Biochemist: The target is tetracenomycin F2 cyclase: MDRSLIVAKVVPTAEDRVAEIFAESDATELPGLVGVRHRSLYRLHDLYVHLLETEAPAQGAVEEARGHPEFVRVSERLRPYISPYLPTWRSPRDAMAHCFYRYDAPGRQSHRYDALGRQS

The starting minibinder is: NQLLASLSPEQQQQMMRYALNPEFIAAAFAYMRMRRAEAGEEYSEEDVSEEEFLNGSVELFKEMMRAQ

Co-folded model of the target and the binder:
Amino acid sequence: MDRSLIVAKVVPTAEDRVAEIFAESDATELPGLVGVRHRSLYRLHDLYVHLLETEAPAQGAVEEARGHPEFVRVSERLRPYISPYLPTWRSPRDAMAHCFYRYDAPGRQSHRYDALGRQS
Amino acid sequence: NQLLASLSPEQQQQMMRYALNPEFIAAAFAYMRMRRAEAGEEYSEEDVSEEEFLNGSVELFKEMMRAQ
Repeated sequence: MDRSLIVAKVVPTAEDRVAEIFAESDATELPGLVGVRHRSLYRLHDLYVHLLETEAPAQGAVEEARGHPEFVRVSERLRPYISPYLPTWRSPRDAMAHCFYRYDAPGRQSHRYDALGRQS
Repeated sequence: NQLLASLSPEQQQQMMRYALNPEFIAAAFAYMRMRRAEAGEEYSEEDVSEEEFLNGSVELFKEMMRAQ
């Protein structure tokens, strides 16, 4: 299970619109094709954090995902609302937070913010 | 990066906005995992260089645009 935190800026009044864009995409087969198991979106003022947890996709699923209409459509629909966090954006990795510490309790990971379980 | 330079400035900007799309990030990691497995290599995000990830991202972007 891979965990990624994508950090960007968001128009603060656009929460409902951004959520709608992902809800519509999540109703398609696209998340399953790329192995998405968990998605959650966080905002603090204009700071946007997207928590994504993925697993290895099935054989050939990534090739099918590349041609999926939602793959491009989501990016285009987010364009008015989501922008780079850094002024000198040169790589997709520049949006990804670096994990510099992790604690996993015996058997399963526990987090301070994980009062109800496993998502963090 | 020479592969990134193969894209027009407009394409580079478009790809970078796609990189804010977590589906693009998920697909890029899935692609890297697949290539490592085909080479008989173990996958670790820490072992993927910035250049390797950028090259994979450009390849993925080109395939997406061709498929559309």

Structural biologist: All the structures and binding effects we discuss are predicted by computation, not measured.

Biochemist: The first trial makes Y18→F and R35→A in the binder. What happens?

Structural biologist: It ties with the starting design in silico, so that remains the parent sequence. In helix 2, either ring at position 18 rests against the target's V72 and S75, suggesting the hydroxyl is dispensable. Position 35, in helix 3, has no lasting target contact before or after.

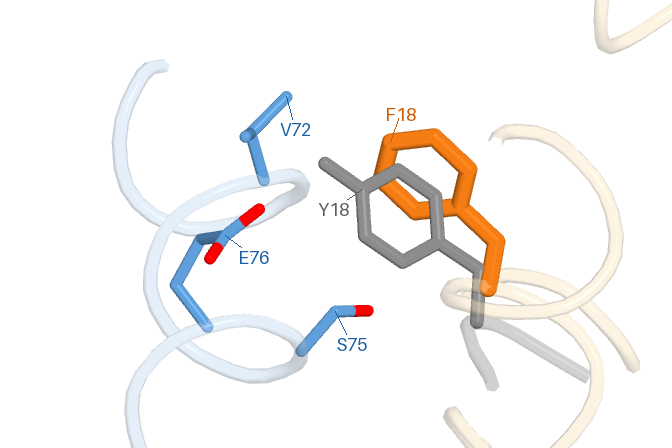
Y18→F beside target V72, S75 and E76, with the old side chain gray, the new one orange and target residues blue. Each close-up shows one of several predicted models, with close polar atoms joined by dashes; some don't hold up in repeat predictions, and the text doesn't count them.

Biochemist: And Y18→T with A19→I, both in helix 2?

Structural biologist: Performance is again about level. The original residues meet the target at V72 and S75, and at W89 and P92, respectively. The variant cannot be placed reliably, so contacts don't explain the tie.

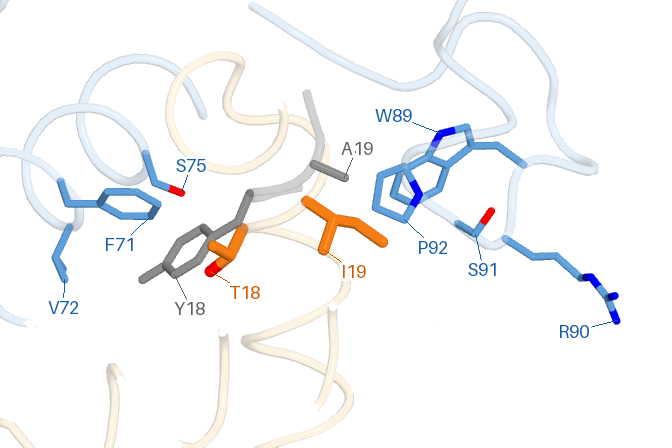
Y18→T and A19→I near target V72, S75, W89 and P92.

Biochemist: What about F29→N and M34→K in helix 3, plus K62→R in helix 4?

Structural biologist: They make no appreciable difference in silico. K34 forms a salt bridge with target E63, but N29 gives up phenylalanine's packing against target M96, and backbone hydrogen bonds to target R93 disappear. Gains and losses may cancel. Position 62 stays out of the interface.

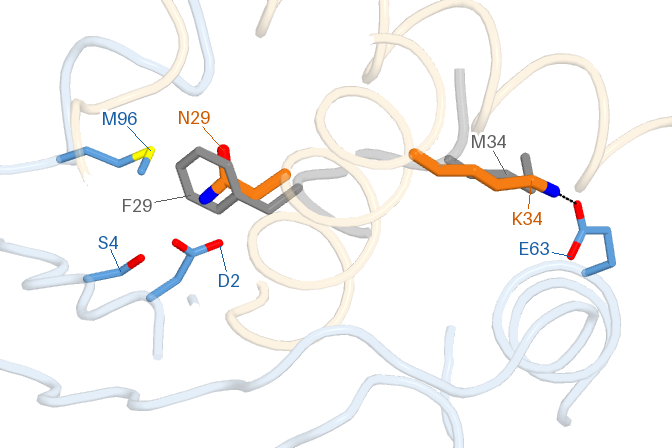
F29→N and M34→K with target D2, S4, E63 and M96.

Biochemist: How do L20→A in helix 2 and E23→M in helix 3 fare?

Structural biologist: The pair underperforms in silico. In the parent sequence, L20 nestles among target I82, S83, P84 and W89, while E23 forms a salt bridge with target R39. The variant's placement is uncertain, but losing either hydrophobic bulk or that charge could hurt.

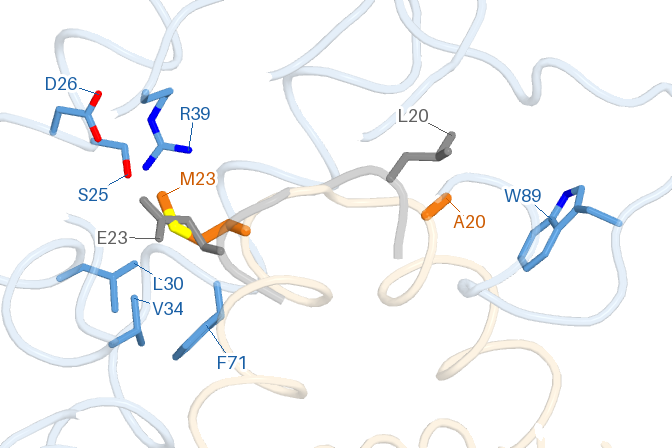
L20→A and E23→M with target D26, L30, R39, F71 and W89.

Biochemist: Suppose E23→A comes with E50→D, in helix 4.

Structural biologist: That also underperforms, with no dependable model of the complex. Alanine cannot pair with target R39, which seems the likelier cost, since E50 only grazes target S91 and R93. Neither mutation is tested alone, though.

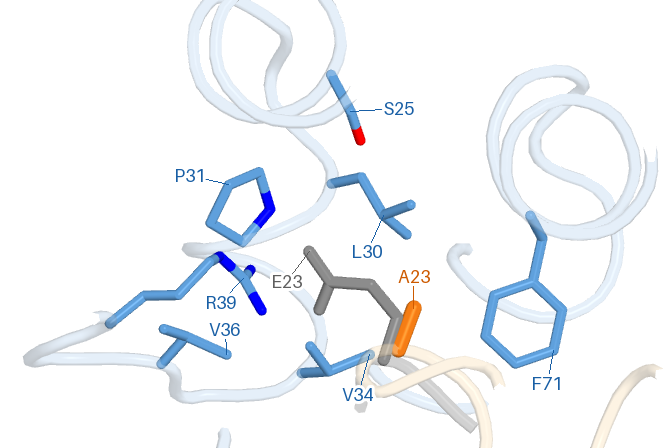
E23→A near target L30, V34, R39 and F71.

Biochemist: What of P22→K and A26→V in helix 3, with Y43→N in a loop?

Structural biologist: This trial underperforms the parent sequence. P22 sits against the target's F22, H50 and L52, A26 meets its V34, and Y43 skims its D2. The new arrangement is unclear, but a long, charged lysine probably suits proline's largely nonpolar niche poorly.

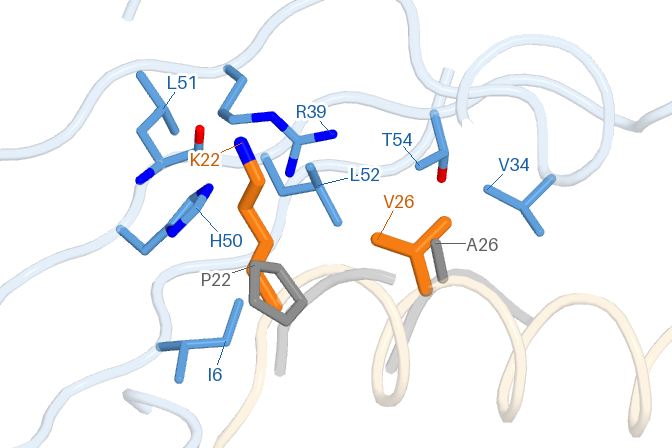
P22→K and A26→V, overlaid on the parent sequence's pose, near target V34, H50 and L52.

Biochemist: And M34→K together with L60→Y, in helix 4?

Structural biologist: It outperforms by a wide margin in silico and becomes the parent sequence. K34 turns a faint contact with target E63 into a salt bridge. Y60, like leucine, lies against target R66 and F71, and an aromatic ring can complement both arginine's flat, charged end and another ring. M34→K earlier brought no net gain, so I suspect tyrosine matters more, although other mutations accompanied it there.

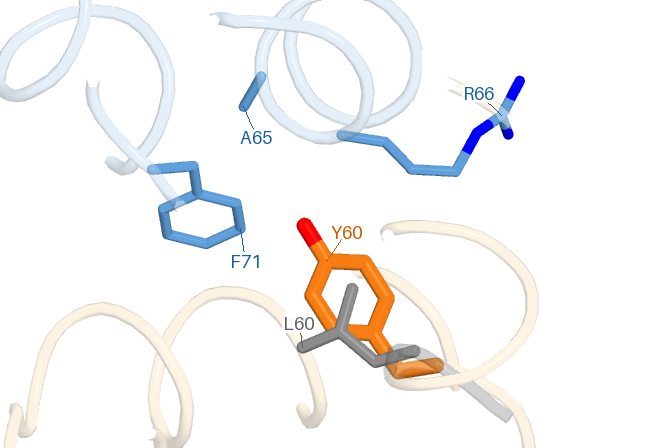
L60→Y beside target A65, R66 and F71.

Biochemist: From there, what do K34→F and Y60→L do?

Structural biologist: The variant underperforms sharply. F34 loses the salt bridge to target E63, while L60 only brushes target R66 and no longer engages F71. Both sites lose contact, so the blame cannot be divided.

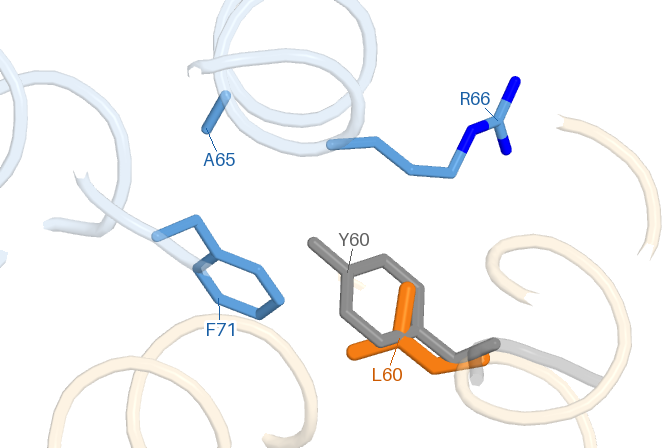
Y60→L beside target A65, R66 and F71.

Biochemist: How about the loop mutations N21→H and S49→W?

Structural biologist: They underperform heavily in silico. N21, between helices 2 and 3, lightly contacts the target around F22, R39 and H50, and S49 lightly contacts target R93. Bulkier rings may not fit, but there is no trustworthy structure to check that against.

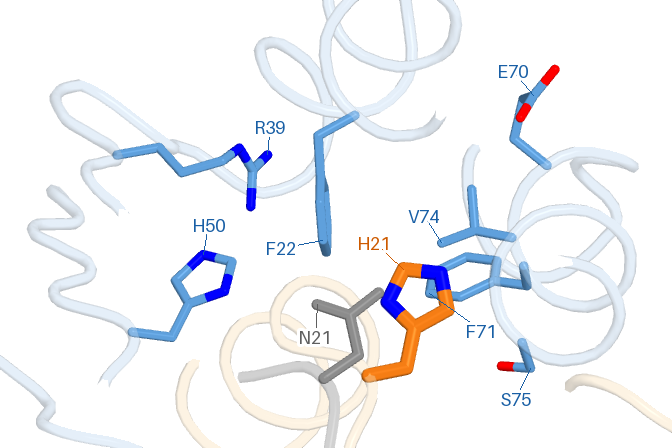
N21→H among target F22, R39, H50, V74 and S75.

Biochemist: What happens with R17→W in helix 2 and E42→Y in a loop?

Structural biologist: The design underperforms, despite removing a positive charge near target R79. Tryptophan still touches that arginine, but the binder's neighboring M16 trades target R90, S91 and P92 for P84, which may outweigh any relief from repulsion. Neither residue at 42 engages the target steadily.

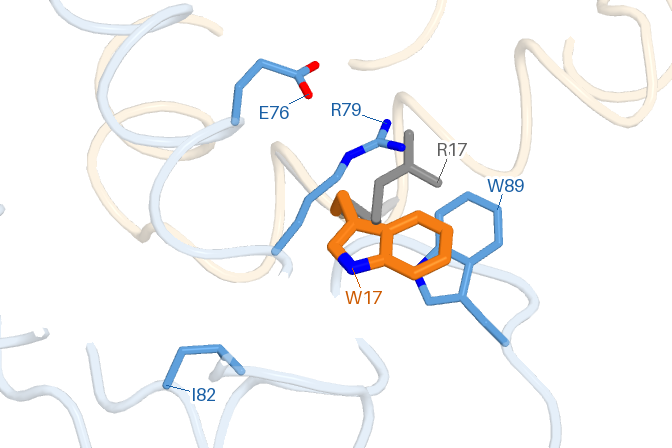
R17→W near target E76, R79, I82 and W89.

Biochemist: And Y18→Q, L20→P and the loop mutation E46→H?

Structural biologist: Together they underperform by a long way, leaving the binding geometry uncertain. In the parent sequence, Y18 contacts target V72 and S75 and hydrogen-bonds to E76, L20 contacts target S83, P84 and W89, and E46 has no stable partner. Besides changing those contacts, proline could distort helix 2, because it lacks the backbone hydrogen that helical bonding needs.

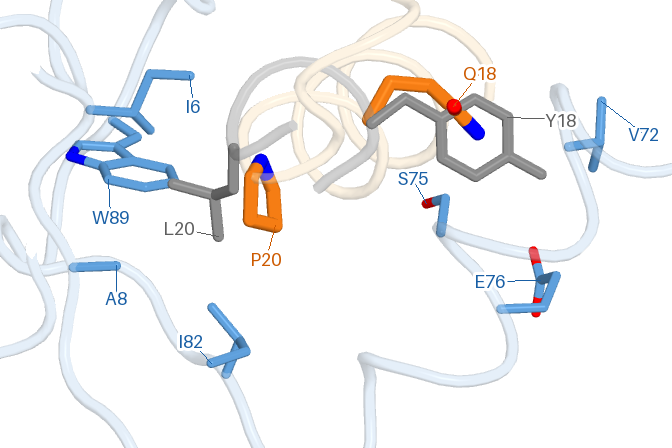
Y18→Q and L20→P with target V72, S75, E76 and W89.

Biochemist: What does I25→N in helix 3 do alongside E46→S?

Structural biologist: It underperforms in silico. Isoleucine leans on target M96, whereas asparagine hardly reaches target I6, P92 and M96, a greasy patch that probably offers its amide little. Binder Y60 also loses target F71, and Q68 loses hydrogen bonds to the target backbone. Position 46 remains uninvolved.

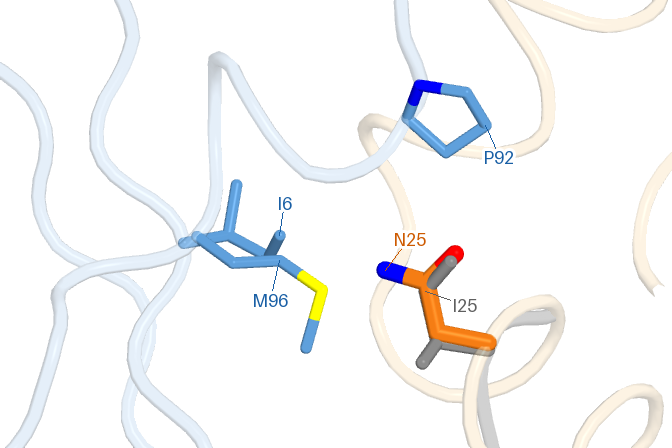
I25→N beside target I6, P92 and M96.

Biochemist: Take A19→V, P22→E and E46→L.

Structural biologist: That set underperforms severely, and its docking is unresolved. The original A19 adjoins target P92, and P22 fits against target I6, H50 and L52. Both charges at position 22 have now appeared in losing designs, consistent with a cost for burying charge or for losing proline at the start of helix 3. The accompanying mutations could contribute too.

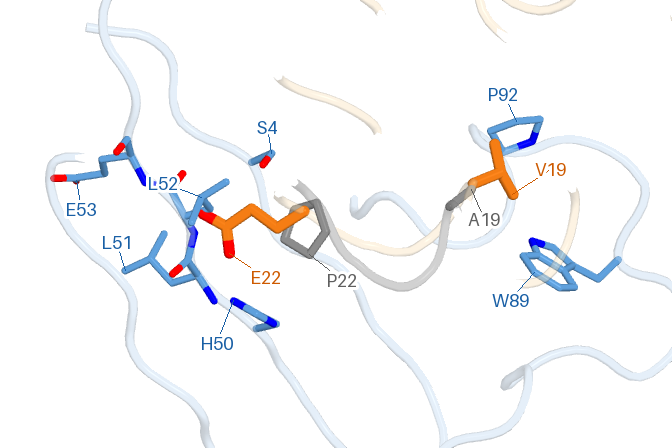
A19→V and P22→E, overlaid on the parent sequence's pose, near target H50, L52, W89 and P92.

Biochemist: What about Q14→M in helix 2, E23→M, and A67→K in helix 4?

Structural biologist: This one greatly underperforms as well, with no reliable pose. Methionine cannot keep the salt bridge to target R39, and lysine brings a positive charge to where alanine touches target R66. Q14 has only a glancing contact with target E76. Every replacement of E23 has come with a decline, though always alongside other mutations.

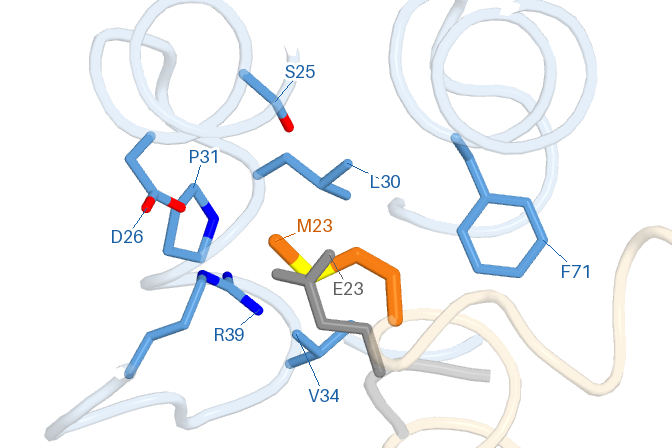
E23→M near target D26, L30, V34 and R39.

Biochemist: How does F29→K fare with S57→V, in helix 4?

Structural biologist: It outperforms the parent sequence in silico, and both mutations carry forward. Valine settles against target P92, which serine only skims, plausibly a better nonpolar match. F29 has no persistent contact by this stage, and K29 just brushes target M96. Binder E23 and F24 also gain contact with target F71 as Y60 loses it, so the benefit may be distributed.

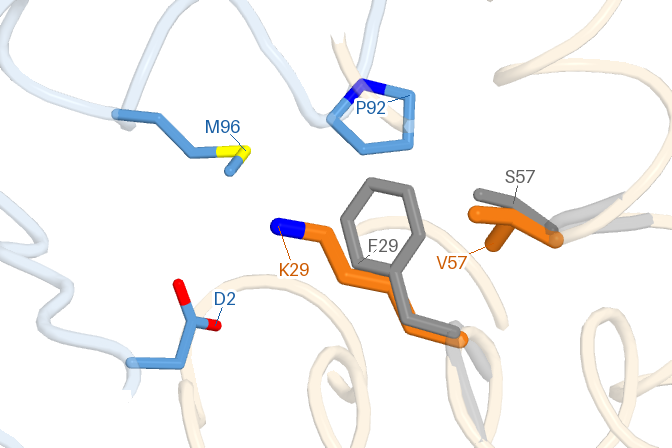
F29→K and S57→V with target D2, P92 and M96.

Biochemist: And Y18→F with K34→R?

Structural biologist: The result is essentially a draw, so the parent sequence stays. F18 keeps target V72 and S75, and R34 keeps target V62 and the salt bridge to target E63. Both swaps preserve the local chemistry.

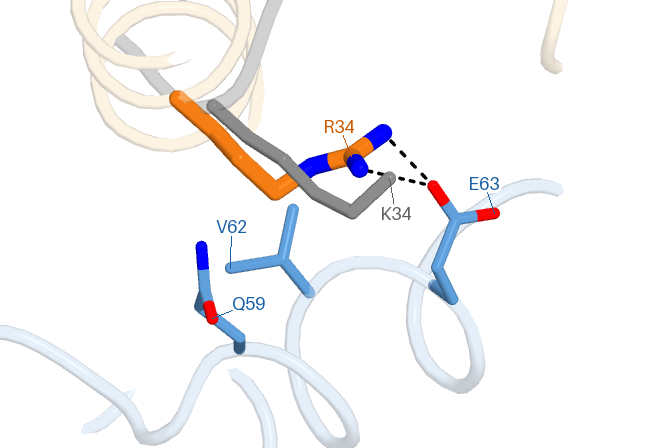
K34→R near target Q59, V62 and E63.

Biochemist: What follows from A27→Q and K34→M in helix 3, with the binder's own E63→D in helix 4?

Structural biologist: The combination outperforms in silico and becomes the parent sequence. Glutamine retains alanine's contact with target F71 and extends to target V34. The shorter D63 keeps the salt bridge to target R66 and now packs against it too, while Y60 regains target F71. Binder M34 still touches target V62 but gives up the salt bridge to target E63, so that bridge appears dispensable here. No single mutation can claim the gain.

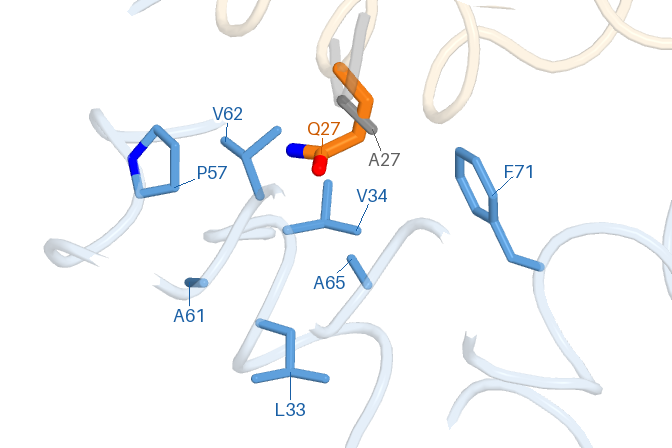
A27→Q among target L33, V34, V62 and F71.

Biochemist: And M16→I, F24→S and V57→F, in helices 2, 3 and 4?

Structural biologist: They underperform in silico and are not kept. Methionine lies along target W89, R90, S91 and P92, but branched isoleucine holds only W89. Serine scarcely reaches target F71, where F24 rests, and binder Y18 slips from its usual partners. F57 still meets target P92. The lost packing is a plausible cause.

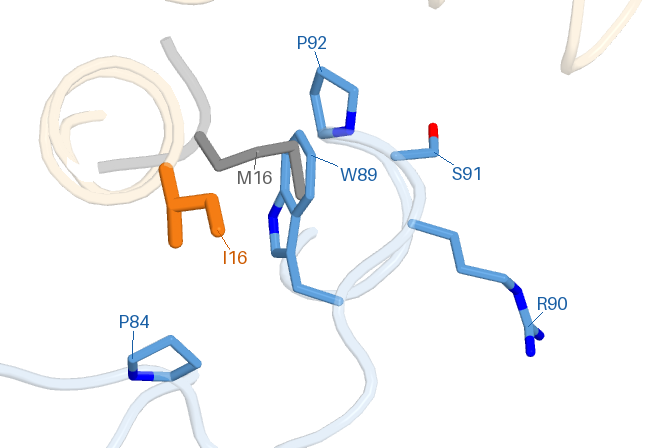
M16→I beside target W89, R90, S91 and P92.

Biochemist: Which design is best overall?

Structural biologist: The one carrying A27→Q, F29→K, S57→V, L60→Y and E63→D, with position 34 back to methionine. It far outperforms the start in silico, and its interface is predicted with confidence.

Its sequence is: NQLLASLSPEQQQQMMRYALNPEFIAQAKAYMRMRRAEAGEEYSEEDVSEEEFLNGVVEYFKDMMRAQ

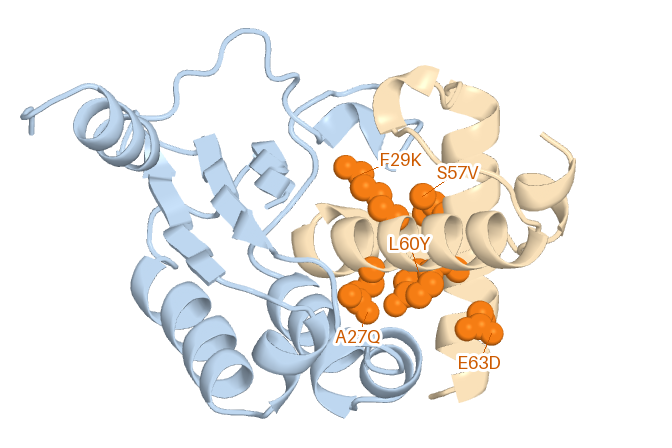
The final complex, with the target pale blue, the binder pale orange and side chains that differ from the start as orange spheres.

Biochemist: So what does this target want from a binder?

Structural biologist: The predictions favor broad nonpolar packing supported by well-placed charges, though the roles of individual positions are inferred from combined mutations. In helix 2, that means a flexible M16 and a hydrophobic L20 around target W89, with tyrosine or phenylalanine serving equally at 18 against target V72 and S75.

In helix 3, they favor proline at 22 against target H50 and L52, glutamate at 23 for target R39, and hydrophobic side chains at 24 and 25 for target F71 and M96. Glutamine at 27 adds reach to target V34, while position 34 accepts methionine, lysine or arginine. In helix 4, they favor valine at 57 on target P92, tyrosine at 60 near target F71, and an acidic residue at 63 for target R66.

They disfavor charge at 22, loss of the acid at 23, alanine or proline at 20, and small polar residues at 24 or 25. Tryptophan at 17 and extra bulk in the loops at 21 and 49 also appear only in designs predicted to do worse.